# Mutating a nanobody against histone-like protein p6

The target is histone-like protein p6 from Picovirinae: MRKMMQREVTYTTAQLARMKMEDGQVTAEVLEPVTLIGNLSVEQAQREINKRPEFKENPAQVVGVEPNTQLYELPLDVFLEHATVKERPAAKEEVAEVQA

The starting nanobody, numbered sequentially along its chain: QVQLVESGGGLVQAGGSLRLSCAASRRNGNILETAWFRQAPGKEREFVAKIIGFNGSTTYGDSVKGRFTISRDNAEYLVYLQMDSLKPEDTAVYYCAAQIVTYKGGRLTFNDYWGQGTQVTVSS

Here is the predicted structure of the unmutated complex.
């Protein structure tokens, strides 16, 4: 029986708008959404968006977030073929591994 | 559901200072603007100050201009009202209000939220 590795990955779809002051009134343009890694609040998503080069000079506002979690599975031997060993981080919990 | 919570009210002598805070919890959108209003007994609610979320632009009521300062932290979820040179006429319940924009159902939706208020009392 081939061993399988499973991994949950959480994404957050950040809904974006650009707001401007025109003639004393705020106007808003809906922009293409951006996918971010993790389960992010509006505030966390806004910080990530602010780091993006395309938004530094033309800021966009996060007006909503939609998290989604996807379970991925691949054979363990395929994972090991492509994986990179990283140095041990301080004081982290181990990730549970599920075998099929 | 968004909740606005004011804090920092109290009793202070004339000439003194207070700083009010407004925290927005459980936000589901972007704060377009945050404002402070006040209401003294027997009087109509009065605009005090506002700050625009996306650009930080501020506006003040004439009665507080030069004495009060509205500001926000870098995360845009805390708004402050610094009140200096307080007068007995500043005695009121102070309310935080916010307009929040949310993308839902393929369109932008704008909603107004109000806090429950915090009492400020300035003694002679």
């Amino acid at each position: 029986m081939r061993k399988m590795m499973q991994r949950e990955v959480t994404y957050t779809t950040a809904q974006l708008a650009r707001m401007k002051m025109e003639d004393g009134q705020v106007t808003a343009e809906v922009l293409e959404p951006v996918t971010l890694i993790g389960n992010l609040s509006v505030e966390q998503a806004q910080r990530e968006i602010n780091k993006r080069p395309e938004f530094k000079e033309n800021p966009a506002q996060v007006v909503g977030v939609e998290p989604n979690t996807q379970l991925y599975e691949l054979p363990l031997d395929v994972f090991l073929e492509h994986a990179t060993v990283k140095e041990r981080p301080a004081a982290k919990e181990e990730v549970a591994e599920v075998q099929a | 559901q968004v909740q606005l919570v004011e804090s920092g009210g109290g009793l202070v002598q004339a000439g003194g200072s207070l700083r009010l805070s407004c925290a927005a919890s459980r936000r589901n959108g972007n704060i377009l603007e945050t404002a402070w209003f006040r209401q003294a007994p027997g009087k109509e609610r009065e605009f005090v100050a506002k700050i625009i979320g996306f650009n930080g632009s501020t506006t003040y009521g004439d009665s507080v201009k030069g004495r009060f300062t509205i500001s926000r932290d870098n995360a845009e979820y805390l708004v402050y009202l610094q009140m200096d040179s307080l007068k007995p006429e500043d005695t009121a319940v102070y309310y935080c209000a916010a307009q929040i924009v949310t993308y839902k159902g393929g369109r932008l939706t704008f909603n107004d939220y109000w806090g429950q208020g915090t009492q400020v009392t300035v003694s002679s």

None of these binders has been made or tested, and every structure and binding effect is a prediction.

1. What does V101T, in CDR3, do to the interaction with the target? Result: It is predicted to loosen it. The binder's Val101 rests against target Met19, while the threonine candidate yields no reliable bound structure. The two side chains have nearly the same shape, so the likely cost is a polar hydroxyl placed at a nonpolar contact.

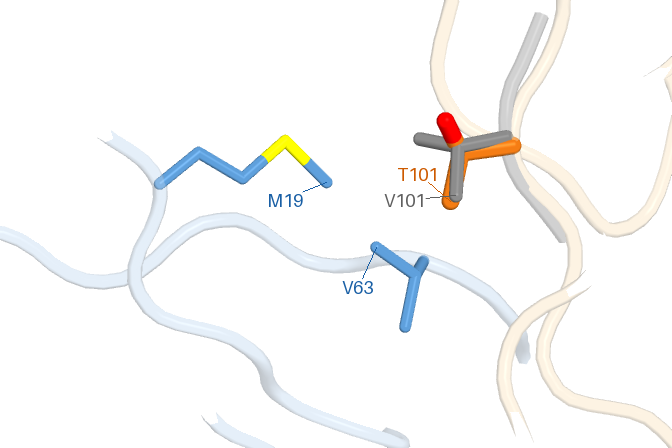
V101T near target Met19 and Val63, with the old side chain in gray, the new one in orange and target residues in blue. Throughout, dashed lines are the polar contacts of just the one model drawn; the text counts only contacts that most of the models share.

2. Does N30W, in CDR1, make the nanobody a weaker binder? Result: Yes, far weaker in the prediction. The binder's Asn30 lies against target Gln61 and Val63 and hydrogen-bonds to the backbone of Val62. With tryptophan, the complex cannot be modelled with confidence. The large indole probably has no room so close to the target strand.

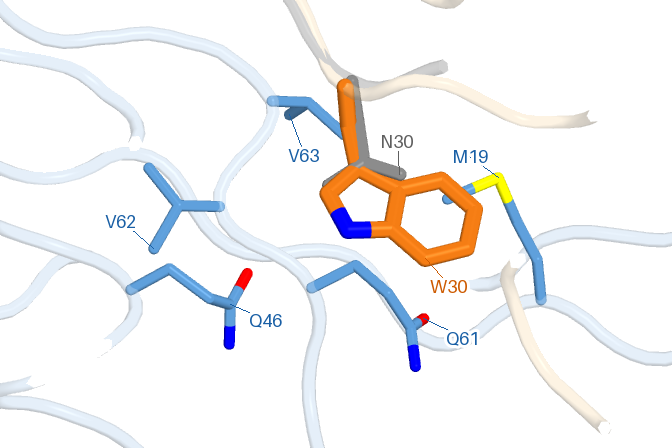
N30W with target Met19, Gln46, Gln61, Val62 and Val63.

3. How would F54H, in CDR2, change engagement with the target? Result: It greatly weakens predicted engagement. The binder's Phe54 covers target Met19, Lys20, Met21, Val26 and Gln61, and histidine leaves no dependable pose. A smaller, more polar ring seems a poor partner for this largely hydrophobic patch.

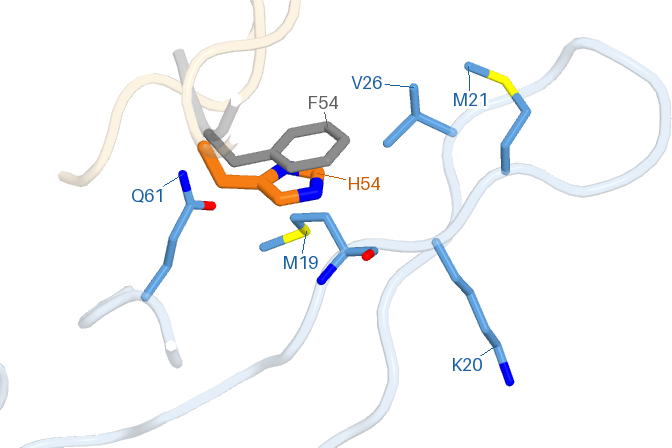
F54H with target Met19, Lys20, Met21, Val26 and Gln61.

4. Does the CDR1 candidate L32A bind less well than the best design so far? Result: No, it is predicted to bind better, and the mutation is carried forward. Alanine keeps the leucine's contact with target Val26. The binder's Asn30 now reaches target Met19, and its Ile52 meets target Met21 and Val26. Removing bulk may let these neighbors settle closer to the target.

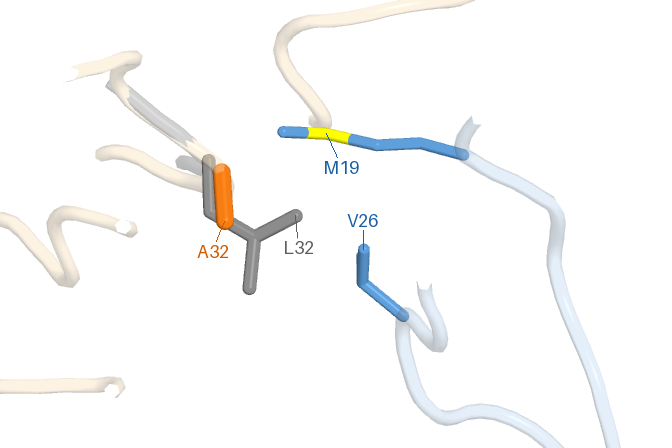
L32A beside target Met19 and Val26.

5. What does F54I do to the interaction? Result: The modelled interaction loosens, so Phe54 stays. Isoleucine holds on to target Met19 and Lys20 but gives up Met21 and Gln61, and the binder's Ile52 loses target Val26. Together with the histidine result, this suggests that the patch needs a side chain both broad and nonpolar.

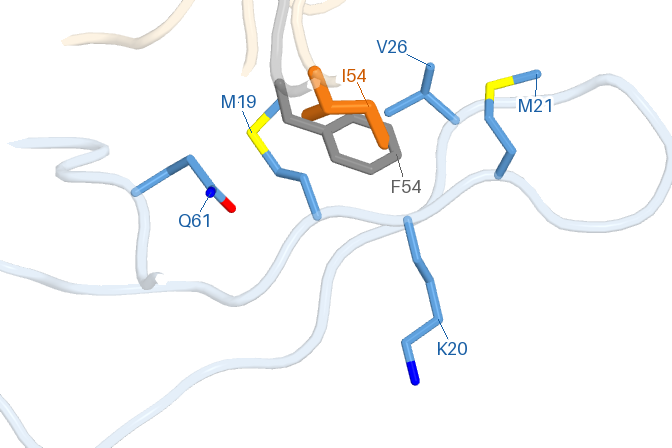
F54I with target Met19, Lys20, Met21, Val26 and Gln61.

6. Does G29F, in CDR1, make for a weaker binder? Result: Yes, predicted binding is weaker. The binder's Gly29 grazes target Val42, Val62 and Val63, whereas phenylalanine brushes only Val42. The binder's Asn28 gains a hydrogen bond to the backbone of target Val42, but Asn30 loses target Met19 and Gln61, and Tyr103 loses its backbone bond with target Val63. Adding a side chain appears to displace the loop.

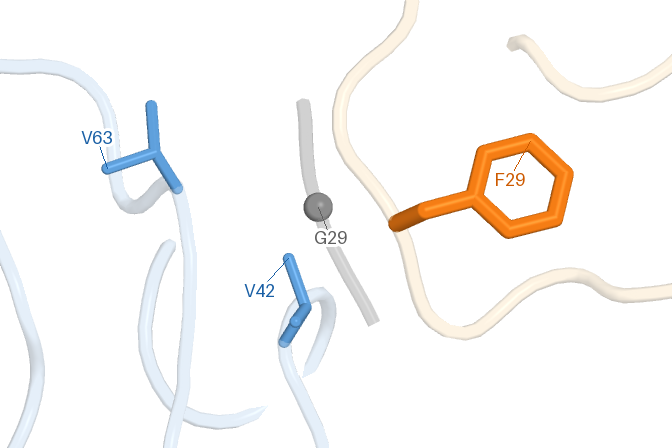
G29F near target Val42 and Val63.

7. How would Y103M, in CDR3, change engagement? Result: Computed engagement is about the same, and Tyr103 is retained. Like tyrosine, methionine lies against target Gln15, Val30 and Val63 and forms a backbone-to-backbone hydrogen bond with Val63. Neither the ring nor its hydroxyl seems essential.

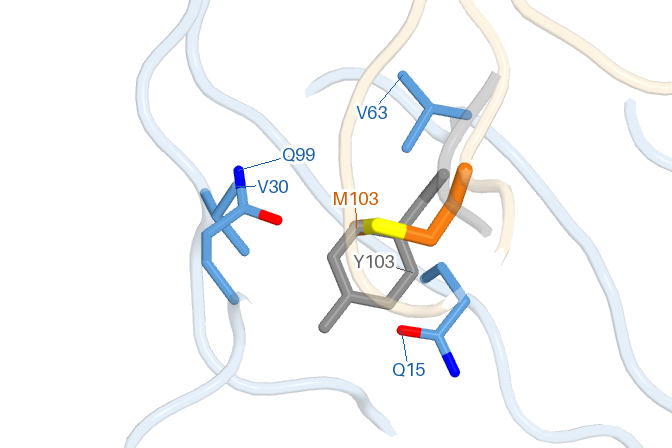
Y103M with target Gln15, Val30 and Val63.

8. Does the CDR1 candidate R27L bind less well than the best design so far? Result: No, its predicted binding is better, and R27L joins L32A. The binder's Arg27 forms a salt bridge with Glu43 on a target helix. Leucine gives that up but nestles against both Val42 and Glu43, and the backbones of binder residues 26 and 27 now hydrogen-bond to Glu43. The binder's Asn30 switches to a backbone-to-backbone bond with target Val62 and loses Val63, while Ala32 loses target Val26. Nonpolar packing and backbone bonds apparently outweigh the salt bridge.

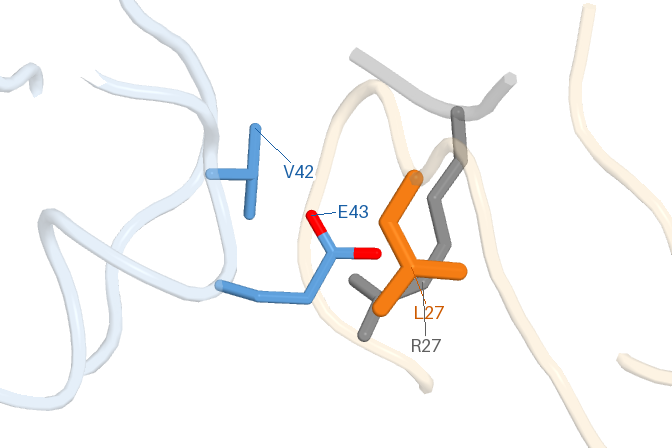
R27L beside target Val42 and Glu43.

9. What does Y103V do to the interaction? Result: It loosens the predicted interaction and is dropped. Valine preserves the contacts with target Gln15 and Val63, including the backbone hydrogen bond, but misses target Val30. It is probably too short to span the surface that tyrosine and methionine cover.

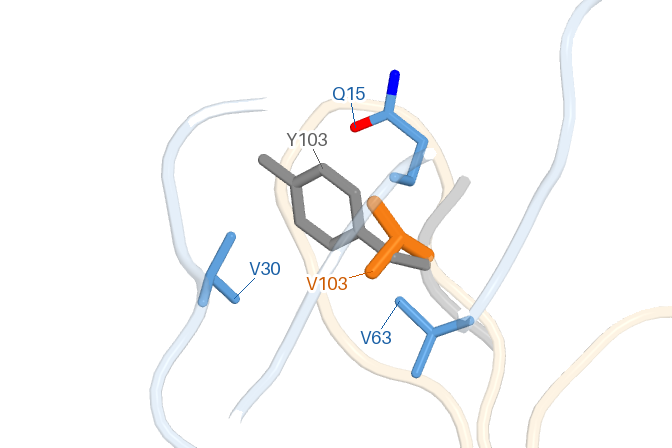
Y103V with target Gln15, Val30 and Val63.

10. Does Y103L make the nanobody a weaker binder? Result: No, modelled binding is essentially unchanged, and tyrosine stays. Leucine, one carbon longer than valine, touches target Gln15, Val30 and Val63 and keeps the backbone bond. This supports the idea that reach matters more here than aromatic character.

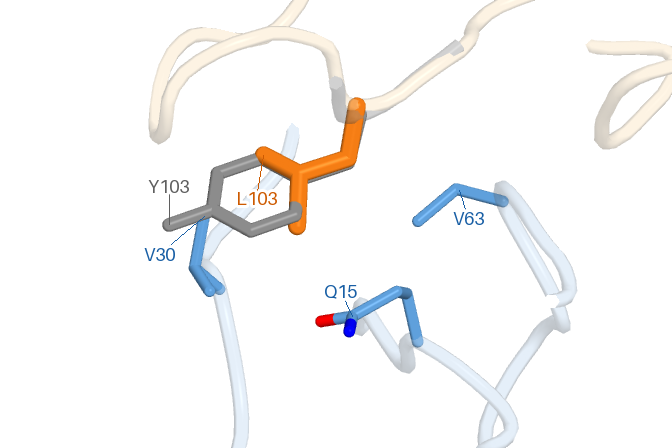
Y103L with target Gln15, Val30 and Val63.

11. How would L108R, in CDR3, change engagement? Result: Engagement is predicted to weaken sharply. The binder's Leu108 sits on target Ala28 and Val30, and no trustworthy complex emerges with arginine. These small nonpolar residues offer nothing to balance a charge, which is the likely problem.

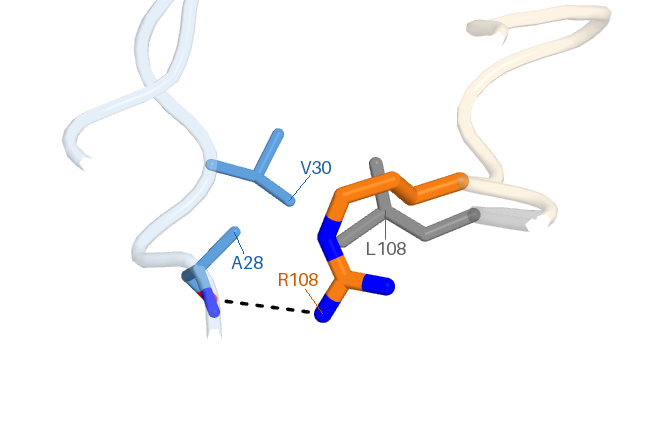
L108R beside target Ala28 and Val30.

12. Does the CDR1 candidate N28S bind less well than the best design so far? Result: No, it is predicted to bind about as well, and Asn28 is kept. Both side chains only skim target Val42, Val63 and Gly64. The binder's Leu108 picks up target Val63, with no clear benefit. The asparagine amide seems to contribute little.

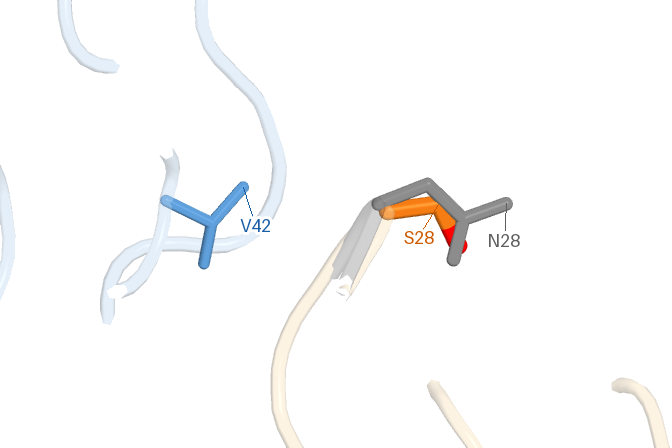
N28S near target Val42.

13. What does G29V do to the interaction? Result: The computed interaction becomes much looser. Glycine lightly touches target Val42, Val62, Val63 and Gly64, but valine grazes only Val42. The binder's Arg26 and Leu27 lose their backbone bonds to target Glu43, and Leu27 leaves Val42. New contacts from the binder's Asn28 to target Ser41 and Val42, and from Asn30 to the backbone of target Val62, do not compensate. Since phenylalanine also hurts, the loop may need glycine's small size or backbone flexibility.

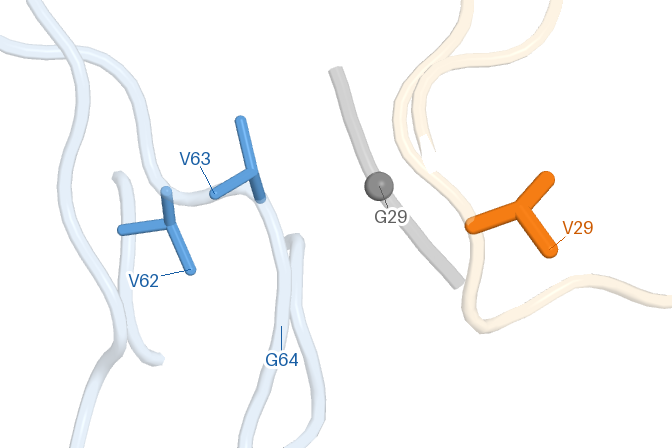
G29V with target Val62, Val63 and Gly64.

14. Does V101L make for a weaker binder? Result: Yes, the prediction is weaker, so Val101 remains. Both residues meet target Met19 and Val63, so the contacts do not explain the loss. Taken with the threonine result, it suggests that valine's shape matters as well as its nonpolar character.

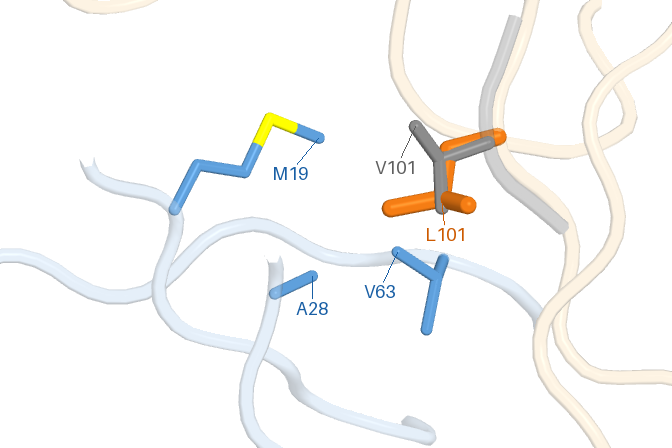
V101L with target Met19, Ala28 and Val63.

15. How would N28H change engagement? Result: Predicted engagement falls steeply. Histidine skims target Val42, Val63 and Gly64 just as asparagine does, but the binder's Arg26 and Leu27 lose their backbone bonds to target Glu43, and Leu27 loses Val42. Gains elsewhere, with binder Ala32 on target Val26 and binder Leu108 on target Ala17 and Val63, fall short. Because serine is tolerated, the larger ring may be shifting the loop off the helix.

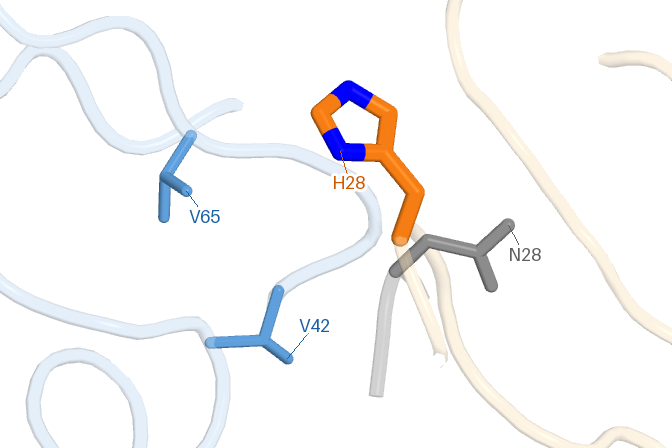
N28H near target Val42 and Val65.

16. Does the N30A candidate bind less well than the best design so far? Result: No, it is expected to bind better, and the mutation is kept. Alanine retains the contact with target Gln61 and the backbone-to-backbone bond with Val62, which needs no polar side chain. It lets go of target Met19, but the binder's Ala32 now meets both Met19 and Val26. Given the tryptophan result, a small residue probably helps the loop lie close to the target.

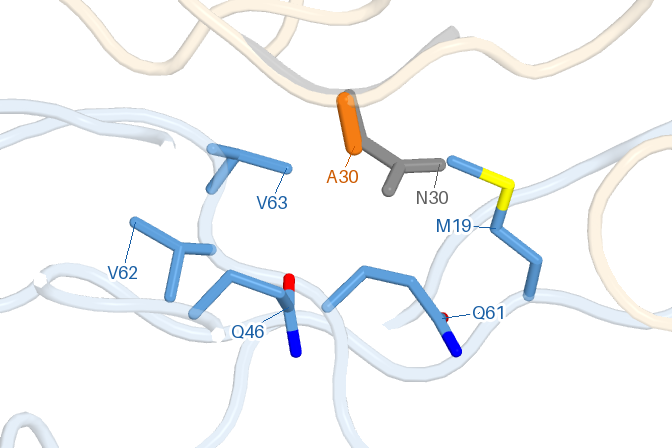
N30A with target Met19, Gln46, Gln61, Val62 and Val63.

The best design overall is R27L+N30A+L32A, with a confidently modelled interface and far better predicted binding than the starting nanobody: QVQLVESGGGLVQAGGSLRLSCAASRLNGAIAETAWFRQAPGKEREFVAKIIGFNGSTTYGDSVKGRFTISRDNAEYLVYLQMDSLKPEDTAVYYCAAQIVTYKGGRLTFNDYWGQGTQVTVSS

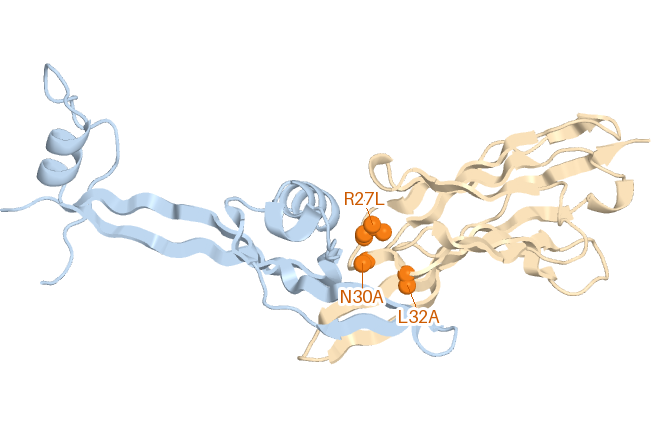
The final complex, with the target in pale blue, the binder in pale orange and the side chains that differ from the start as orange spheres.

For this target, the predictions favor nonpolar packing supported by backbone hydrogen bonds. In CDR1, they favor leucine at binder position 27, against target Val42 and Glu43, followed by a compact stretch: asparagine or serine at 28, glycine at 29, and alanine at 30 and 32. This arrangement goes with backbone bonds to target Glu43 and Val62.

On the target's strands, they favor the broad ring of binder Phe54 over Met19, Lys20 and Met21, and binder Val101 against Met19 and Val63. Binder position 103 bonds to the backbone of target Val63 and does best with enough length to reach target Val30, which tyrosine, methionine and leucine all have. Binder Leu108 suits the nonpolar surface of target Ala28, Val30 and Val63. The binder's Ile52, Tyr77 and Phe110 also touch the target, but their preferences are untested.

The predictions argue against added bulk at binder positions 28 to 30, a smaller or more polar residue at 54, a polar or longer one at 101, a short one at 103, and arginine at 108.